# Designing a minibinder against translation initiation factor 5A

Target sequence: MTGPMPIKDLKPGSYVMVDNEPCKVLSITKSKPGKHGSAKAKVETMGLFDNKKRMIMKPASATVVVPLIEKKKAQVLSTSGDIAQLMDMEDYSTFEAKVPGEMKSSVQPGNEISYWKIGDRILLRE

Starting binder: EEERRRRWRRIRLIVIEEIDEDGKRAFILIIIIFRRGDGKIRIRIYRNYYDIDENGEWNLVRQEVEEFEMDEEEFNQ

Here is the predicted structure of the unmutated complex.
Amino acid sequence: MTGPMPIKDLKPGSYVMVDNEPCKVLSITKSKPGKHGSAKAKVETMGLFDNKKRMIMKPASATVVVPLIEKKKAQVLSTSGDIAQLMDMEDYSTFEAKVPGEMKSSVQPGNEISYWKIGDRILLRE
Amino acid sequence: EEERRRRWRRIRLIVIEEIDEDGKRAFILIIIIFRRGDGKIRIRIYRNYYDIDENGEWNLVRQEVEEFEMDEEEFNQ
């Protein structure tokens, strides 16, 4: 599922790799500088892991790389501080992940939560 | 087919929470029952022991994990 994608097919909410970081598209602006300039696409993004804004400025004919995002479910096995021990619900492997503060109430032993696997990185969701 | 027969599936989850009378220690028991397509049963038990600090935060101090398997016929007895 990863591979080149035309920049024109991106929409707000799409995901794109920027400098080897998975990012969420916030906005897309297309412009043609000057009468004789080629069309440009300006893509504003937000890093999924670091929450840093990144900009893409490329010709409208260019391609971008779309990250492979595996959307998965996990059983919470234990928590201690801001770390949770989780069991993936497909292969039942165990792993640890940092719990975002806003998710502490939902990440409790016995609960099932969503997470995204992007390469070897884990992002807890919902 | 062959792959499906070897695939485990969680079929039951039991969660029991117990807080000591003084409110300073807690225990969470998690029992997970898996079934494989060929009828094997796997039971995994997590025993989580917590200290509860003065801010009300639960701190895991010990975890015990057990796992055993049986045939479905034995499990149903």

Every structure and every effect on binding described here is computed, not measured.

## I30L/N59Q

Engineered into the starting design, I30L/N59Q is predicted to tighten binding. On the binder's second strand, leucine keeps the hydrophobic contact that isoleucine makes with target L77. On the fourth strand, N59 has no steady partner, while the longer glutamine just reaches target S80 and G81. A better fit at L77 or the added reach could be responsible. Both substitutions are carried forward.

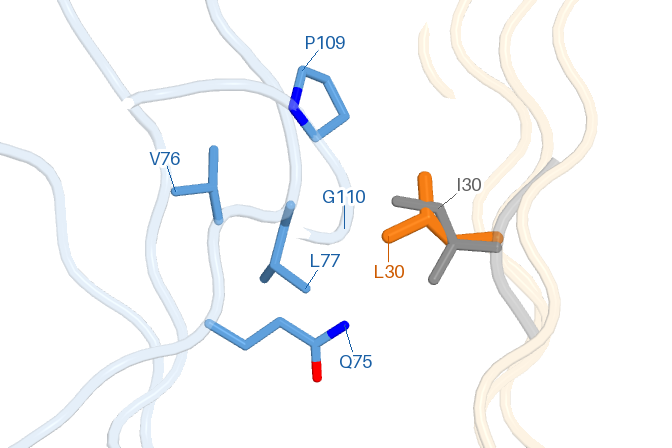
I30L beside target Q75, L77 and P109, with the old side chain in gray, the new one in orange and target residues in blue. Only one of the repeated predictions is pictured each time, with dashes for its possible hydrogen bonds; the text follows the consensus of the predictions, so the two can differ.

## R10H/Q63A

With R10H/Q63A installed, the binder is expected to be far inferior to the best design so far, and it cannot be placed reliably on the target. Before the change, first-strand R10 hydrogen-bonds to target Q75, lies against M89 and Y92, and bonds to Y92 through its backbone. Fourth-strand Q63 hydrogen-bonds to target Q85. Histidine is shorter and stiffer than arginine, and alanine has no polar side chain, so either could be costly. Neither is kept.

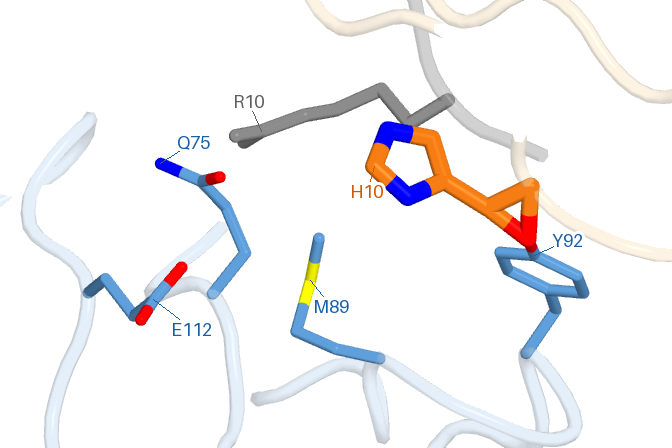
R10H with target Q75, M89, Y92 and E112.

## R44E/Y50S

The R44E/Y50S mutant may well bind about as tightly as the best design so far, by prediction. Both positions lie on the third strand. R44 grazes target M87 and Y92, and glutamate grazes only M87. Serine gives up the hydrogen bond from Y50 to the backbone of target T79.

Elsewhere, binder R10 loses target Y92 and binder I32 loses M87, while the backbones of binder W8 and W58 gain hydrogen bonds to Y92 and G81, respectively. These shifts may offset one another, and the mutant is not adopted.

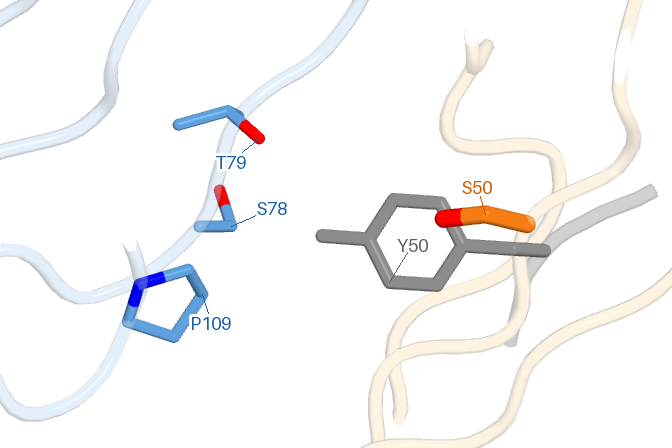
Y50S with target S78, T79 and P109.

## L13S/R44E

For L13S/R44E, the model expects binding to fall sharply and finds no dependable binding position. First-strand L13 rests against target Q75 and G110, a surface that the small, polar serine would cover poorly. Since R44E is tolerated alongside Y50S, losing the leucine is the likelier cause. Both substitutions are dropped.

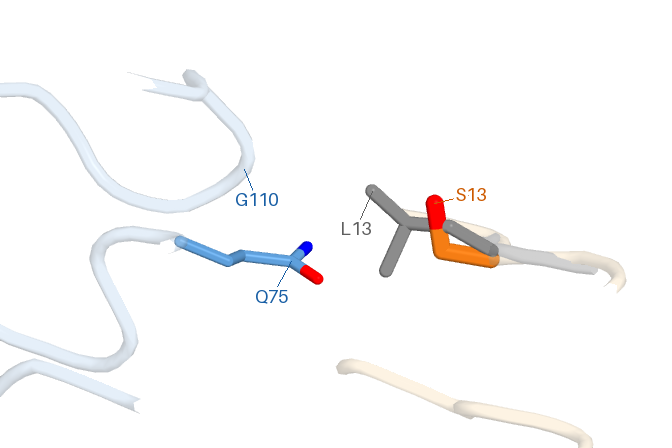
L13S near target Q75 and G110, laid onto the earlier design's pose.

## L13V/L30V

The L13V/L30V pair greatly reduces predicted affinity and leaves the complex uncertain. The leucines it replaces contact target Q75 and G110 (from position 13) and L77 (from position 30). Valine is still hydrophobic, but it is shorter and branches next to the backbone. This suggests that reach or shape matters at one or both sites, and the leucines stay.

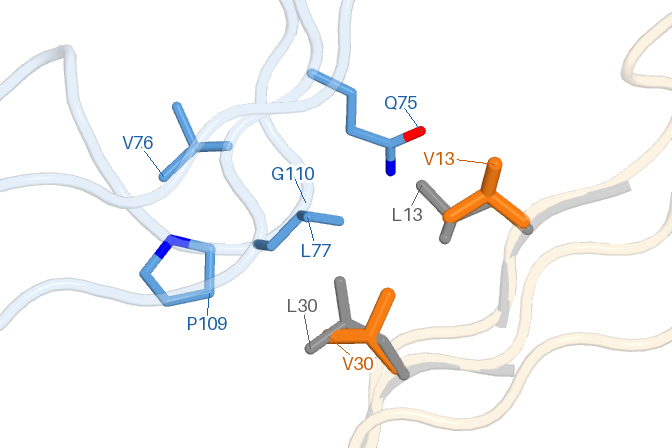
L30V and L13V near target Q75, L77, P109 and G110, laid onto the earlier design's pose.

## R10K/Q63N

Following R10K/Q63N, the binder is predicted to bind much less tightly, with no well-defined placement. Both substitutions look conservative. Lysine keeps the charge of R10, though not the flat guanidinium group, beside target Q75, M89 and Y92. Asparagine keeps the amide of Q63 but, being a carbon shorter, may not reach target Q85. Preserving charge and functional group is apparently not enough, and the pair is discarded.

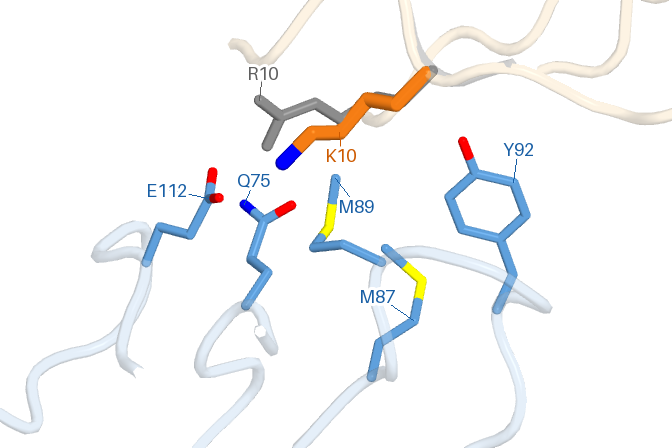
R10K near target Q75, M89, Y92 and E112, laid onto the earlier design's pose.

## V15A/Q63T

Introduced into the best design so far, V15A/Q63T markedly loosens predicted binding. First-strand V15 brushes target P109 and G110, whereas alanine has no steady contact. Threonine at position 63 still hydrogen-bonds to target Q85, so that bond alone does not secure a good result.

The wider interface shifts as well. Binder R44 gains a hydrogen bond to the backbone of target Y92, and binder Y46 bonds to and rests against T94. Meanwhile, binder R10, L13 and I28 lose their packing with M89, G110 and P109, respectively. The lost packing may outweigh the gains, and neither substitution is retained.

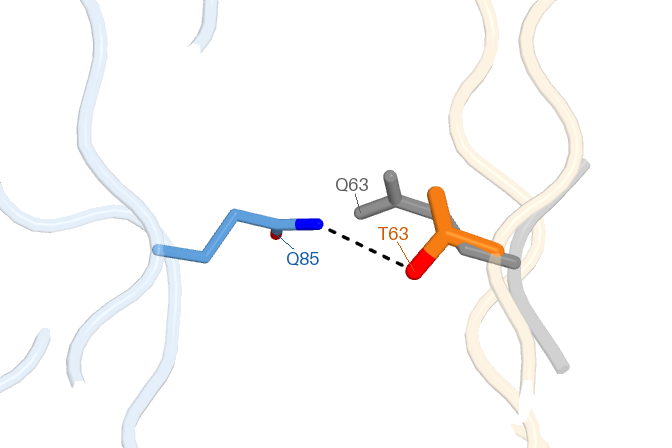
Q63T beside target Q85, with the old binder laid onto the new pose.

## E1N/R10M

With E1N/R10M installed, the design is predicted to be a superior binder. Position 1, in a terminal loop, has no steady target contact before or after. M10 gives up arginine's hydrogen bond to target Q75 but keeps the packing against M89 and Y92 and the backbone bond to Y92.

A flexible, uncharged side chain plausibly suits these methionine and aromatic neighbors, with no charge to bury. E1N could also contribute, but neither a positive charge at position 10 nor its bond to Q75 appears essential. This mutant becomes the best design so far.

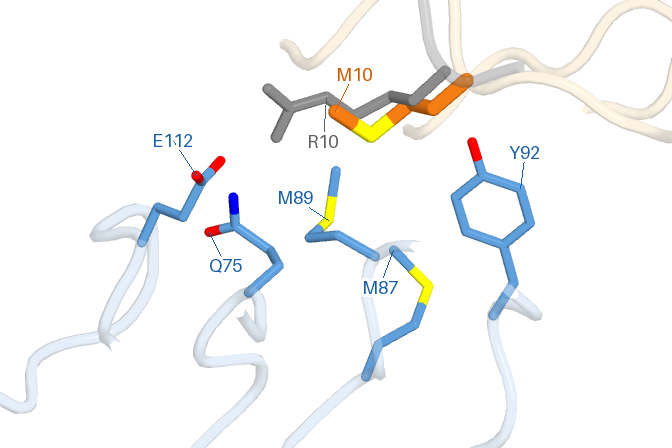
R10M with target Q75, M87, M89, Y92 and E112.

## L13N/R44N

In the prediction, the L13N/R44N mutant may well bind far less tightly than the best design so far. N13 trades leucine's packing against target Q75 for hydrogen bonds to Q75 and the backbone of G110. N44 loses arginine's light contact with target M87 and Y92. The new bonds may not repay the cost of stripping water from an amide and losing a nonpolar contact. The mutant is set aside.

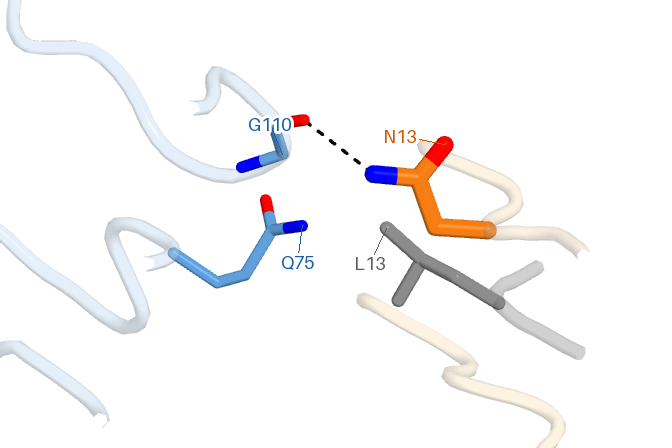
L13N with target Q75 and G110.

## L13M/F34E

For L13M/F34E, the model expects a steep fall in binding and cannot settle on a complex. Methionine keeps position 13 hydrophobic but changes the shape presented to target Q75. On the second strand, glutamate replaces the ring that F34 sets against target M87 and Y92. A charge on that largely nonpolar patch is a likely liability, though L13M may share the blame. Neither is kept.

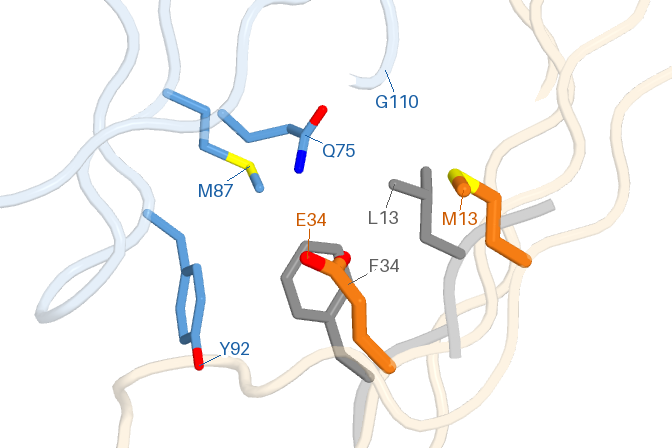
L13M and F34E near target Q75, M87, Y92 and G110, laid onto the earlier design's pose.

## I19V/Y50E

The I19V/Y50E pair enhances predicted affinity. First-strand position 19 makes no steady target contact with either side chain. Y50 by now only skims target S78, T79 and P109, and glutamate skims T79 alone. Binder I28 also loses its packing with P109. The contacts do not explain the improvement. Both substitutions are carried forward into the new best design so far.

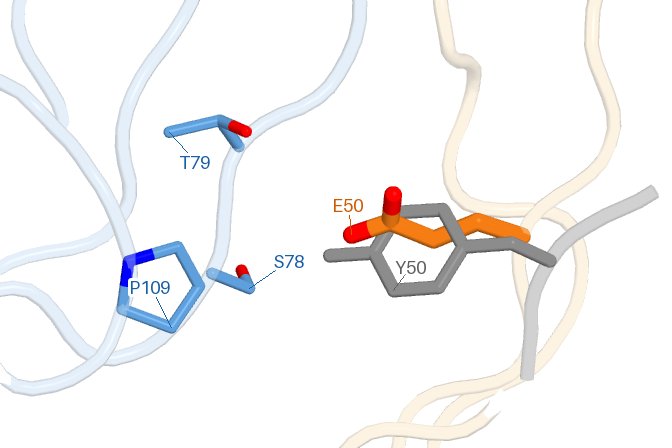
Y50E with target S78, T79 and P109.

## L30A/Q59R

Following L30A/Q59R, the binder is expected to bind much less tightly, and its placement becomes unreliable. In the best design so far, L30 lies against target L77 and P109, and Q59 hydrogen-bonds to S80. Alanine would leave the hydrophobic site underfilled, while arginine brings bulk and charge beside a small serine. Either could explain the loss, and both are dropped.

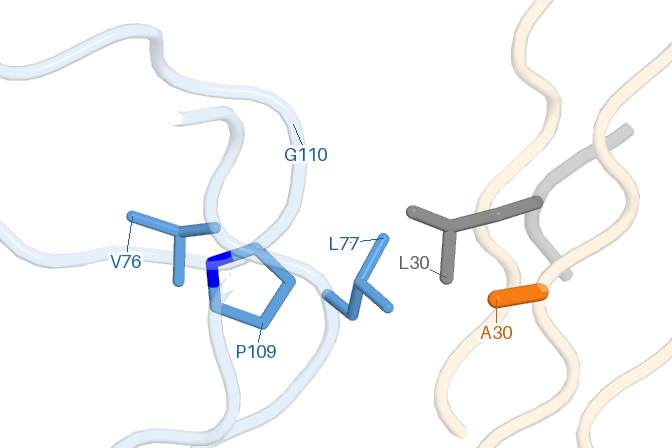
L30A with target V76, L77, P109 and G110.

## N48Q/L60T

Built into the best design so far, N48Q/L60T loosens predicted binding, plainly though not drastically. On the third strand, Q48 keeps asparagine's hydrogen bond to the backbone of target L77. On the fourth, the backbone bond from L60 to target S80 gives way to T60 contacting S78 and hydrogen-bonding to the backbone of T79.

Binder Q59 gains contacts with target S80 and G81, and binder I28 regains P109. However, binder W58 loses its backbone pairing with G81, and binder L13 loses G110. The fourth strand seems to settle into a less favorable alignment despite the new contacts. The pair is not adopted.

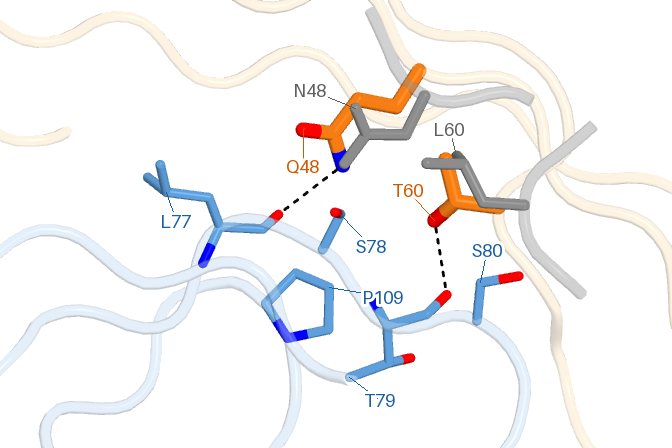
L60T and N48Q with target L77, S78, T79 and S80.

## E50Q/E57Q

With E50Q/E57Q installed, the design is predicted to be an equivalent binder. Q50 grazes target T79 just as glutamate does. Fourth-strand E57 forms a salt bridge with the target's helical K104, whereas Q57 only brushes G81, D82 and K104. Binder I28 regains target P109. Neither negative charge seems essential, although that regained contact could mask a small cost. The glutamates stay.

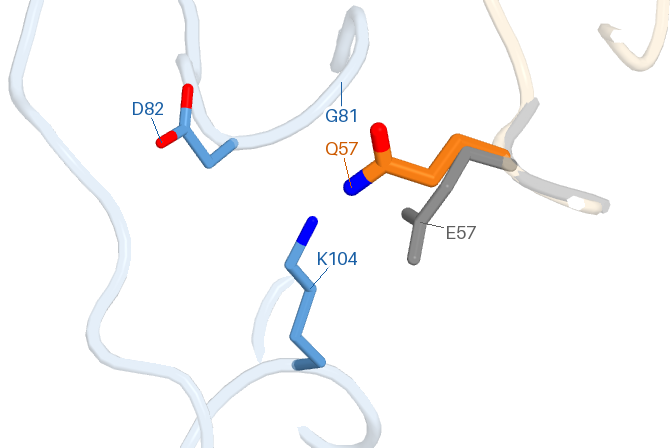
E57Q with target G81, D82 and K104.

## L30I/Y46D

The L30I/Y46D mutant may well bind far less tightly, according to the model, which finds no convincing complex. L30 and third-strand Y46 both lie against target L77, with L30 also covering P109. Isoleucine at position 30 contacts L77 in the starting design, so suspicion falls mainly on swapping an aromatic ring for a short, charged aspartate beside that leucine. Neither substitution is retained.

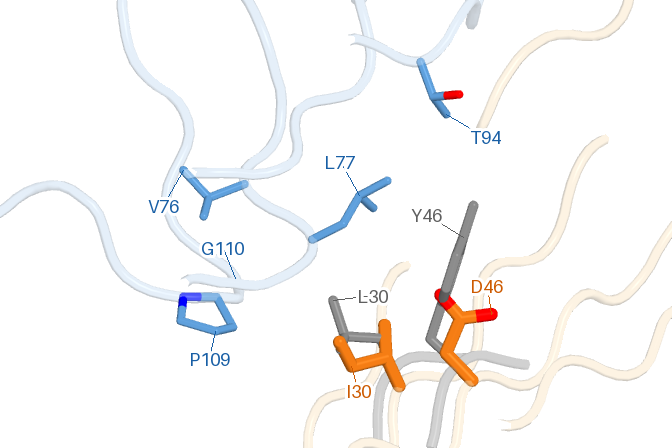
L30I and Y46D near target L77, T94 and P109, laid onto the earlier design's pose.

## F34Y/N48I

For F34Y/N48I, the model expects binding to drop substantially, with no trustworthy placement. Tyrosine adds a hydroxyl where F34 meets target M87 and Y92, which could crowd the site. Isoleucine removes the amide with which N48 hydrogen-bonds to the backbone of target L77. The two effects cannot be separated, and both substitutions are discarded.

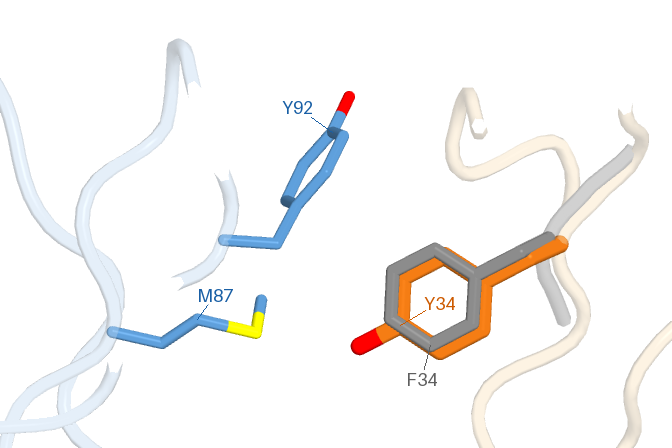
F34Y near target M87 and Y92, laid onto the earlier design's pose.

## The final design

The best design overall carries E1N/R10M/I19V/I30L/Y50E/N59Q. It is predicted to bind far better than the starting design, and its interface is modelled with confidence.

Final binder: NEERRRRWRMIRLIVIEEVDEDGKRAFILLIIIFRRGDGKIRIRIYRNYEDIDENGEWQLVRQEVEEFEMDEEEFNQ

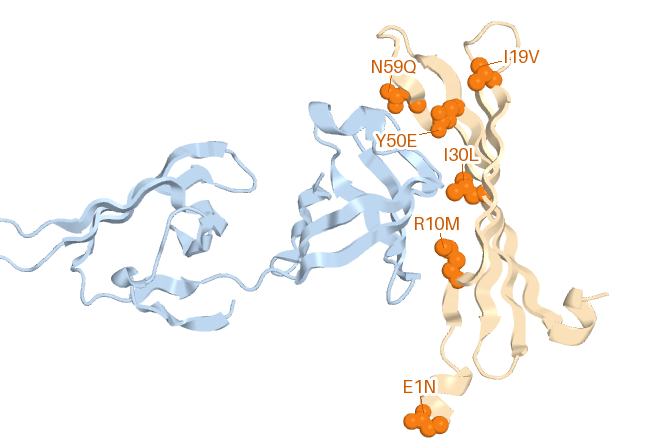
The whole final complex, with the target in pale blue, the binder in pale orange and side chains that differ from the start as orange spheres.

## What this target wants

The predictions favor nonpolar coverage of the target's exposed strands. Binder M10, I32 and F34 cover the patch formed by target M87, M89 and Y92. Binder L30 and Y46 meet target L77, with L30 also reaching P109, and binder L13 lies against Q75 and G110. Leucine is the favored choice at positions 13 and 30, methionine at 10, and an aromatic ring at 34 and 46.

Around this core, the predictions favor well-placed hydrogen bonds. Binder N48 bonds to the backbone of target L77, Q59 to S80 and Q63 to Q85, while the backbones of binder M10, W58 and L60 bond to Y92, G81 and S80, respectively. Positions 44, 50 and 57 look more permissive, and the salt bridge to target K104 appears optional.

The predictions argue against small or polar residues at binder positions 13 and 30, acidic residues at 34 and 46, and trading packing for extra hydrogen bonds. Every mutant that replaces L13, L30, F34, N48 or Q63 fares worse, even when the swap is conservative. Because substitutions come in pairs throughout, each single-position preference remains an inference.